Designing a minibinder against a CarD family transcriptional regulator

Target, a CarD family transcriptional regulator from Lachnospiraceae: MFQKGDYIVYGSSGVCEVEEIGPMDITGITKGKLYYTLSPFYSNGSRIYTPVDNDKIVMRSILSKEEAMELIEQIPEIEPLWVNDEKKREELYQQRIKTCSAVEWVKIIKTLFLRRKSRLDNGKQLASVDERYLKIAEDSLYGELAIVLGMKKEEVEPFIYDHINELALV

Starting minibinder: SDEELKKEFFKGLEEIYELKKNGKKKEVREALRKLKRKIVNNTEPEEYKIYGRALRKFLEKYFQ

All structures and outcomes here are computed predictions of the binding interface, not measurements.

Design 1. What does Leu55Phe, in the binder's third helix, do? Result: Predicted binding is weaker, so the starting design remains the template, the best so far and the basis for the next substitutions. Leu55 only grazes target Glu166, and with phenylalanine the binder cannot be placed reliably. So faint a contact does not explain the loss.

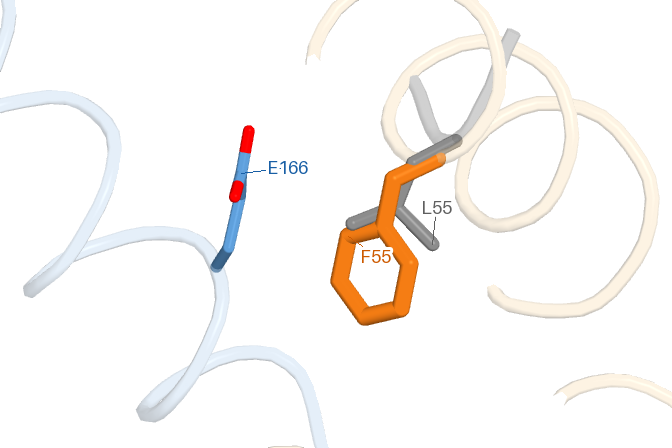
Leu55Phe near target Glu166, with the old side chain gray, the new one orange and the target residue blue. In every panel, a dashed line is a polar contact in that particular model; the text goes by what most predictions agree on, which may be fewer bonds.

Design 2. What follows from Arg37His in the second helix, Tyr48Phe in the third and Gln64Leu in the tail? Result: The design underperforms in silico. In the template, Arg37 forms salt bridges with target Glu66 and Glu73, Tyr48 rests on target Phe159, and Gln64 brushes target Leu169. Histidine would probably give up those bridges, but the new complex is too uncertain to tell.

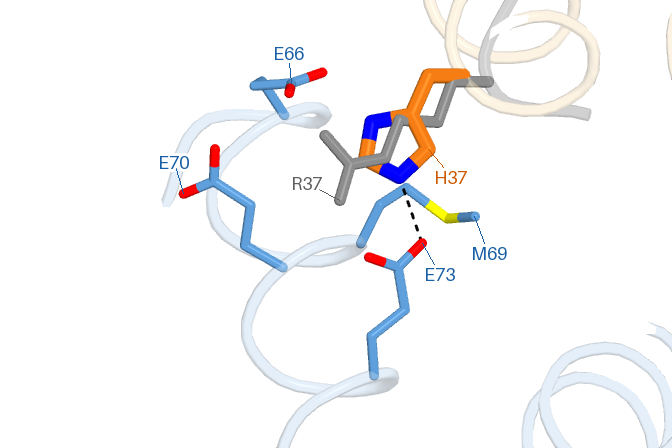
Arg37His with target Glu66, Met69, Glu70 and Glu73.

Design 3. How do Arg33Lys and Lys36Glu in the second helix fare with Leu59Phe in the third? Result: Predicted affinity is much lower, and no dependable binding mode emerges. The template pairs Arg33 with target Glu73 and Lys36 with target Glu166, which binder Leu59 also touches. Reversing the charge at 36 plausibly turns attraction into repulsion, though that substitution is not tested alone.

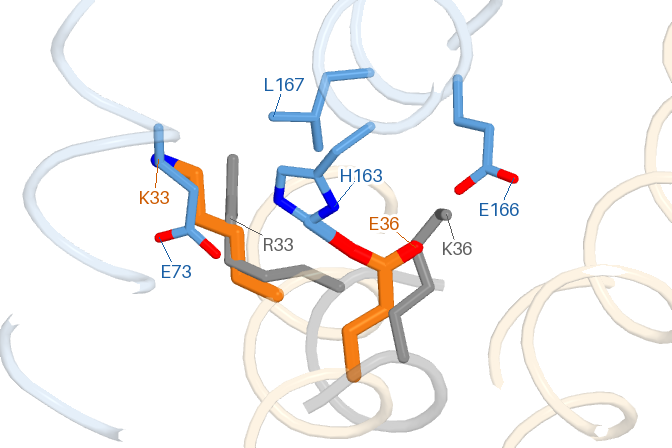
Lys36Glu and Arg33Lys with target Glu73, His163, Glu166 and Leu167.

Design 4. What about Arg29Gly, Leu32Lys and Arg37His, all in the second helix? Result: The set is predicted to destabilize the complex greatly. In the template, Arg29 hydrogen bonds to the backbone of target Leu167, and Leu32 lies against target Leu167 and Val170. The new contacts are unresolved, but glycine may loosen the helix, and lysine would bring charge to a nonpolar patch.

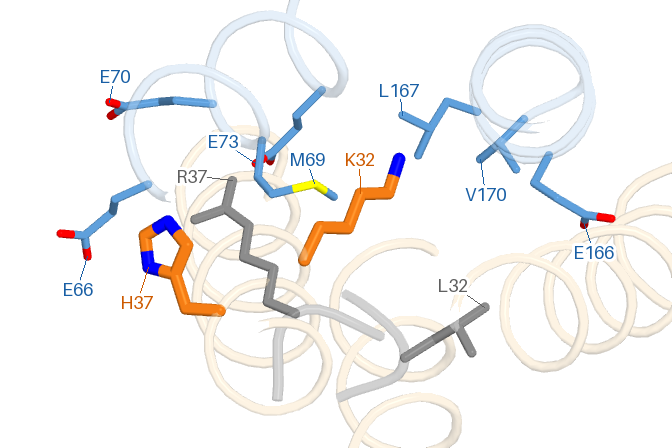
Arg37His and Leu32Lys with target Glu66, Met69, Glu73, Leu167 and Val170.

Design 5. What does Arg37Ile do alone? Result: Predicted affinity is higher, and this design becomes the template. Position 37 trades its salt bridges to target Glu66 and Glu73 for packing against target Lys65 and Glu66, while staying on Met69. Binder Arg33 takes over the bridge to Glu66. A compact hydrophobic side chain seems to suit this spot when a neighbor can pair with the acids.

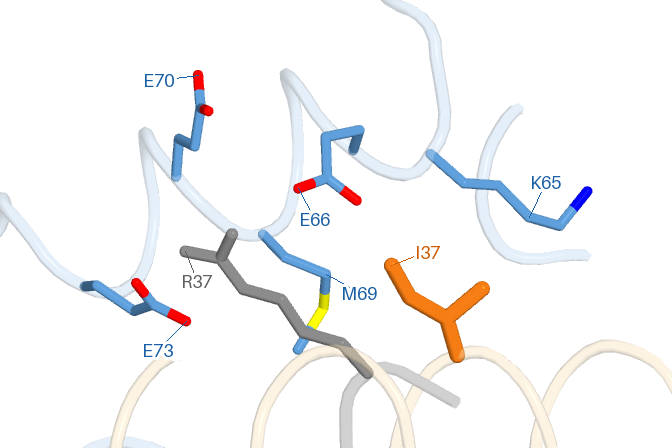
Arg37Ile with target Lys65, Glu66, Met69, Glu70 and Glu73.

Design 6. What comes of Leu32Ile and Asn41Pro in the second helix plus Arg56Leu in the third? Result: This is expected to be a weaker binder. Position 32 keeps target Leu167 and exchanges Glu166 for Val170, while position 56 is marginal before and after. Asn41 hydrogen bonds to target Lys65, whereas Pro41 merely skims target Leu149. That lost bond and proline's strain on a helix are plausible causes.

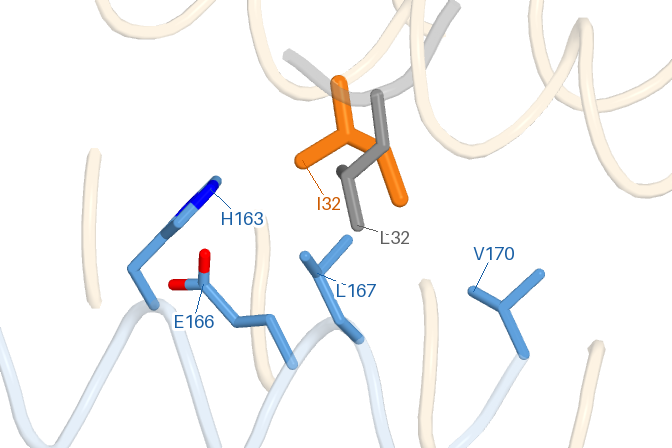
Leu32Ile with target His163, Glu166, Leu167 and Val170.

Design 7. How does the binder respond to Val28Ile and Arg29Leu in the second helix, with Leu55Lys? Result: Predicted binding is much weaker. Position 28 stays on target Val170, Leu29 adds that residue to its contact with target Leu167, and Lys55 gains a salt bridge to target Glu166. Binder Leu32 loses its packing on Glu166, but the contacts do not account for so large a drop.

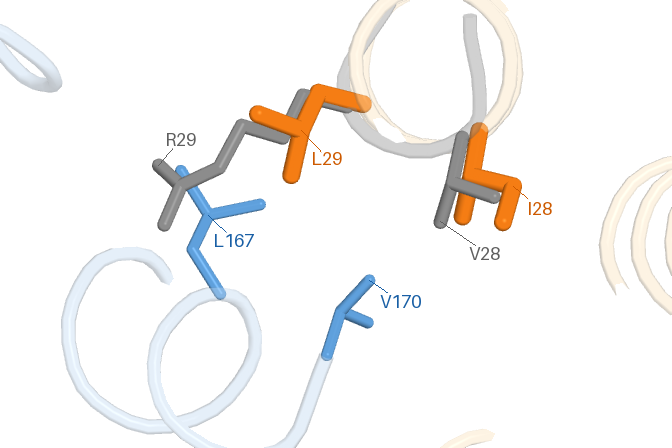
Arg29Leu and Val28Ile with target Leu167 and Val170.

Design 8. What happens with Leu32Asn, Ile37Ala and, in the tail, Phe63Met? Result: The design underperforms badly in silico and has no trustworthy placement. In the template, Leu32 meets target Glu166 and Leu167, Ile37 covers target Lys65, Glu66 and Met69, and Phe63 meets target Val170. Smaller or more polar side chains probably erode packing at these separate sites.

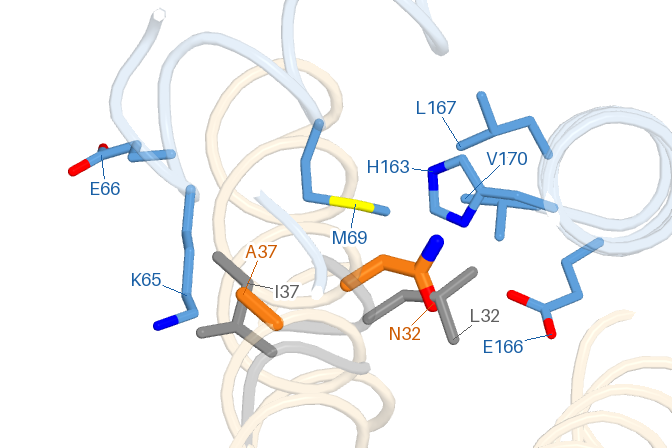
Leu32Asn and Ile37Ala with target Lys65, Glu66, Met69, Glu166 and Leu167.

Design 9. What is the effect of Asp2Lys, Asn41Asp and Glu47Ala, one in each helix? Result: They are predicted to stabilize the complex, and all enter the template. Asp41 replaces a hydrogen bond to target Lys65 with a salt bridge, and binder Tyr48 and Lys49 gain polar contacts with target Glu155. The charge pair at 41 is a likely contributor, although positions 2 and 47, which make no consistent target contact, could act indirectly.

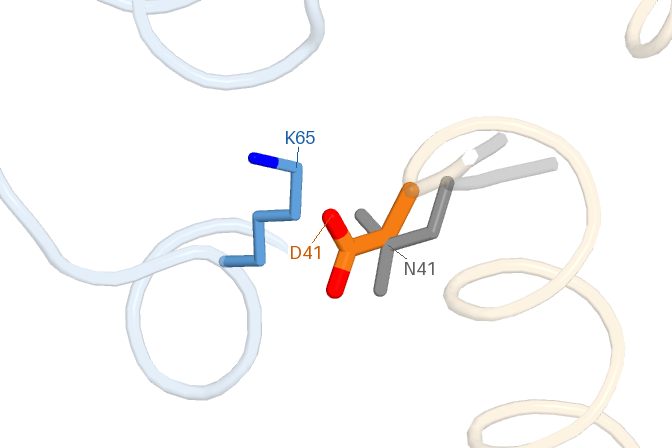
Asn41Asp with target Lys65.

Design 10. What do Lys20Ile, Arg29Leu and Glu60Tyr, again one per helix, bring? Result: Predicted affinity is far lower, and the binder's position becomes uncertain. Of the replaced residues, only Arg29 steadily engages the target, lying against Leu167 and hydrogen bonding to its backbone. Leucine's side chain cannot make that bond, which may matter, but Arg29Leu is not tested alone.

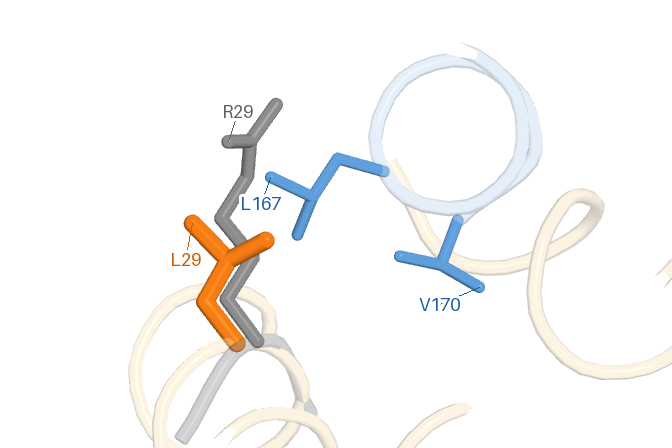
Arg29Leu, laid onto the template's pose, with target Leu167 and Val170.

Design 11. How do Leu32Ile and Val40Leu in the second helix combine with Gly52Leu in the third? Result: The design outperforms the template in silico and replaces it. Leu40 keeps valine's contacts with target Lys65 and Phe159 and also reaches Leu149. Leu52 settles on target Phe159, where glycine had no lasting contact. Ile32 retains target Leu167 but leaves His163 and Glu166. Fuller burial of the hydrophobic patch around Phe159 probably helps, though the credit cannot be divided.

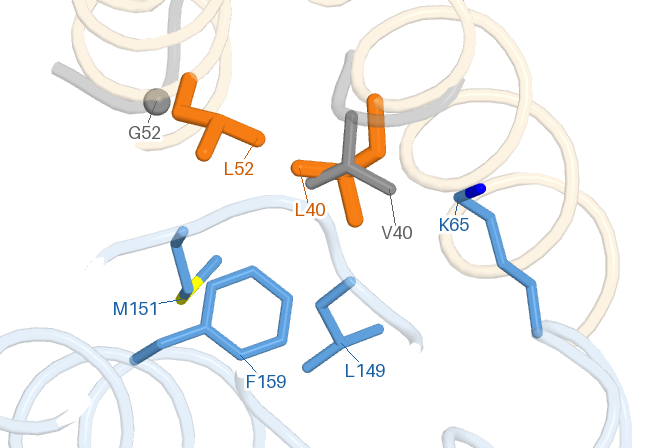
Val40Leu and Gly52Leu with target Lys65, Leu149, Met151 and Phe159.

Design 12. What about Tyr48Leu, Leu52Pro and Glu60Ser along the third helix? Result: This is expected to be a much weaker binder. Leu48 loses tyrosine's packing on target Met151 and hydrogen bond to Glu155, and Pro52 no longer reaches target Phe159. Position 60 stays peripheral. Binder Lys49 also loses its salt bridge, suggesting that this stretch of helix disengages, perhaps distorted by proline.

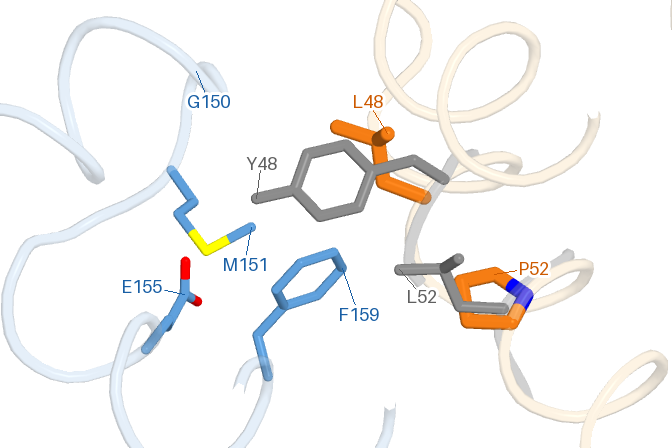
Tyr48Leu and Leu52Pro with target Gly150, Met151, Glu155 and Phe159.

Design 13. What does Arg33Leu do alone? Result: Predicted binding is far weaker. Leucine preserves the contact with target Met69 but forfeits the salt bridges to target Glu66, Glu70 and Glu73. Binder Ile37 and Leu40 lose some packing too. Arginine's long, positive side chain thus appears to anchor the second helix on this acidic cluster.

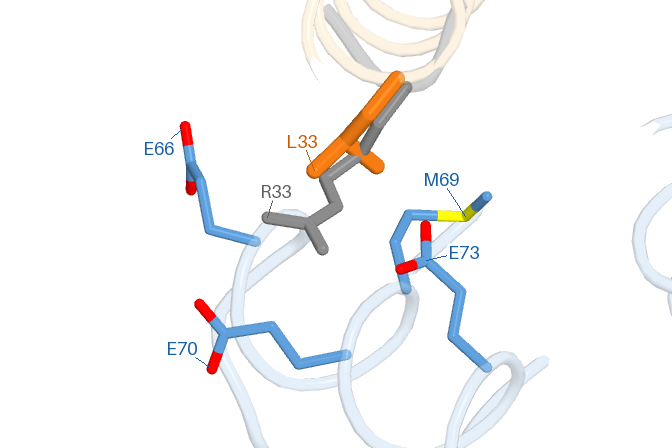
Arg33Leu with target Glu66, Met69, Glu70 and Glu73.

Design 14. What if Arg33Leu comes with Leu40Glu and Glu60Val? Result: Predicted affinity is much lower than the template's, with no reliable docking. Leucine again cannot supply Arg33's salt bridges, and Glu40 would put a charge where Leu40 meets the nonpolar target Leu149 and Phe159. Glu60 has only a glancing contact with target Leu169 to lose. Since Arg33Leu is costly alone, the others' share is unknown.

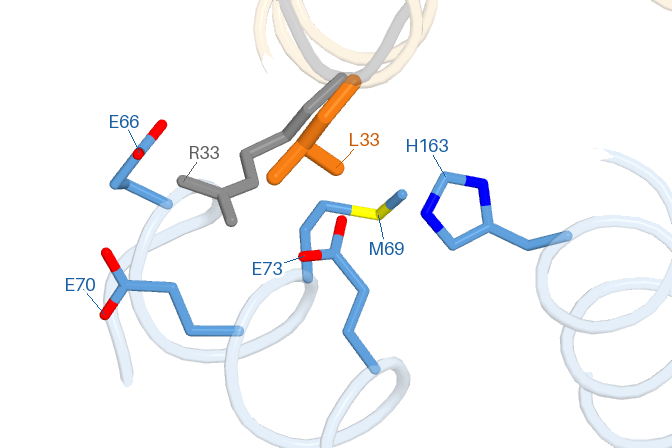
Arg33Leu, laid onto the template's pose, with target Glu66, Met69, Glu70, Glu73 and His163.

Design 15. How do the aromatic substitutions Lys49Phe and Leu52Phe in the third helix and Gln64Trp in the tail fare? Result: The design underperforms in silico. Trp64 adds target Val170 to its contact with Leu169, but Phe49 only leans on target Glu155, where lysine formed a salt bridge. Phe52 stays on target Phe159 while binder Leu40 loses it. These losses may outweigh the gain at the tail.

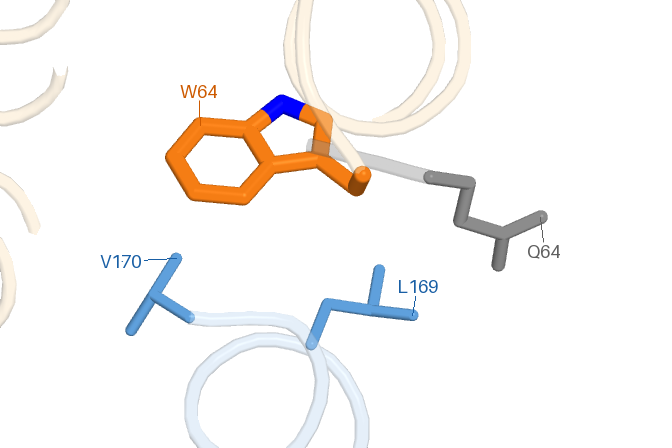
Gln64Trp with target Leu169 and Val170.

Design 16. What follows from Ile32Pro, Lys49Phe and Arg56Asn? Result: They are predicted to destabilize the complex severely. Pro32 loses target Leu167, and binder Lys25, Val28 and Arg29 all release target Val170, as might happen if proline disturbs the second helix. The salt bridges from Lys49 to target Glu155 and Arg56 to target Asp162 also vanish, although Asn56 hydrogen bonds to target Glu166.

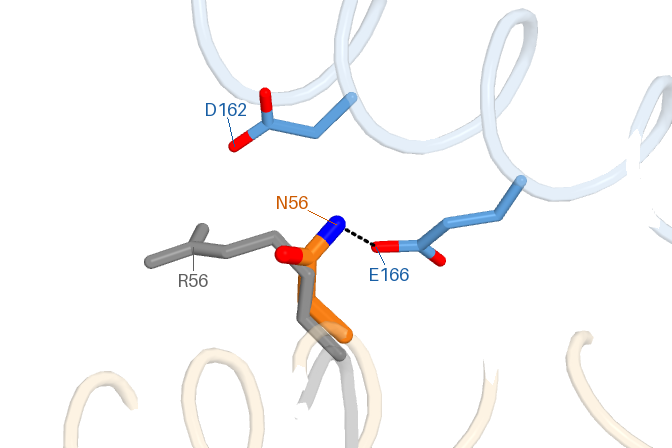
Arg56Asn with target Asp162 and Glu166.

Design 17. What does Lys57Glu, in the third helix, do? Result: Predicted affinity is essentially unchanged, and the template keeps Lys57. Neither side chain contacts the target consistently, which probably explains why the charge reversal is tolerated.

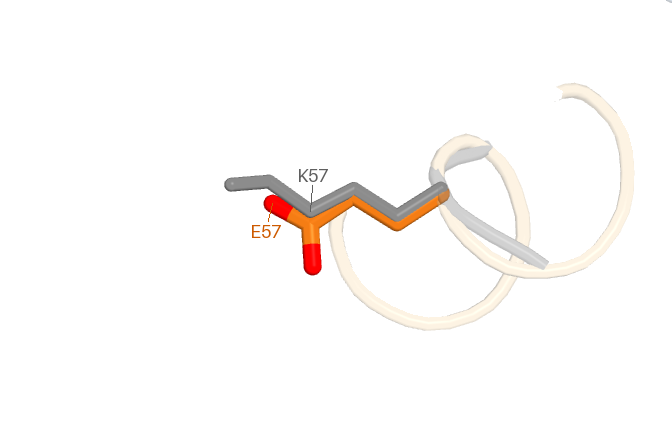
Lys57Glu, with no target residue close enough to draw.

Design 18. What comes of Lys36Phe, Tyr48Asn and Leu59Phe? Result: Predicted binding is much weaker. Phe36 nestles against target Met69, Phe159 and His163 but lacks lysine's hydrogen bond to His163 and salt bridge to Glu166. Asn48 loses target Met151 and Glu155, while position 59 stays on target Glu166. Binder Leu40 and Leu52 both come off Phe159, so the ring at 36 may displace existing packing.

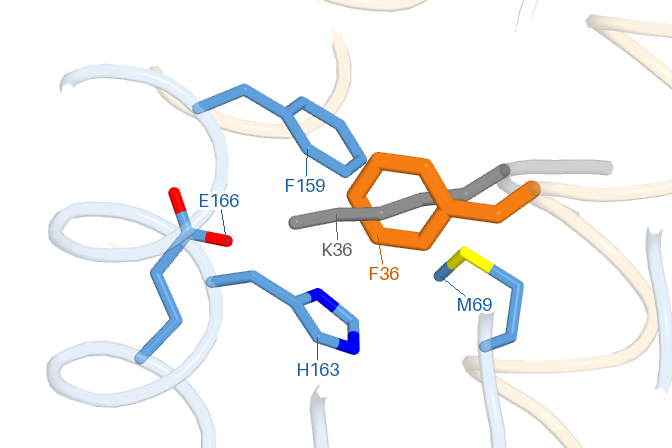
Lys36Phe with target Met69, Phe159, His163 and Glu166.

The best overall is design 11, expected to be a much stronger binder than the start, with a confidently predicted interface. It carries Asp2Lys, Leu32Ile, Arg37Ile, Val40Leu, Asn41Asp, Glu47Ala and Gly52Leu.

Final sequence: SKEELKKEFFKGLEEIYELKKNGKKKEVREAIRKLKIKILDNTEPEAYKIYLRALRKFLEKYFQ

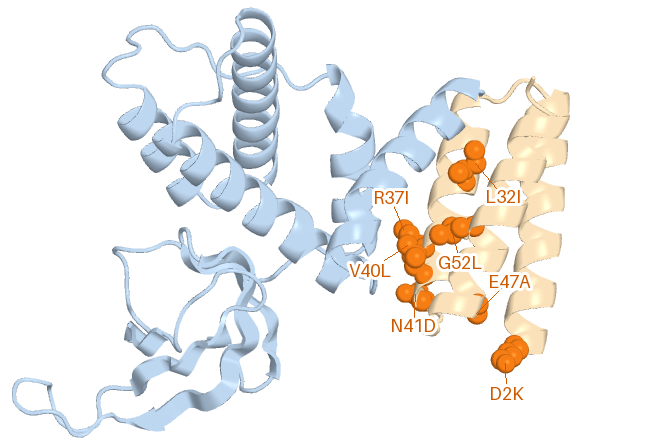
The final complex, with the target pale blue, the binder pale orange and side chains that differ from the start as orange spheres.

What does this target want from a binder? The predictions favor aliphatic packing bordered by matched charges, presented on the binder's second and third helices. Ile37 covers target Met69, Leu40 and Leu52 share target Phe159, and Val28, Ile32 and Phe63 meet the target's end around Leu167 and Val170. Among the charges, Arg33 facing target Glu66, Glu70 and Glu73 has the clearest support. Combined substitutions also point to Asp41 for target Lys65, Lys36 for target His163 and Glu166, Tyr48 and Lys49 for target Glu155, Arg56 for target Asp162, and Arg29 beside target Leu167.

The predictions disfavor leucine at binder position 33 and phenylalanine at 55. Less certainly, because these changes come in groups, they argue against proline in the contact helices, polar residues at 32 or 40, an acid at 36, smaller side chains at 48, and aromatic rings in place of the lysines at 36 and 49.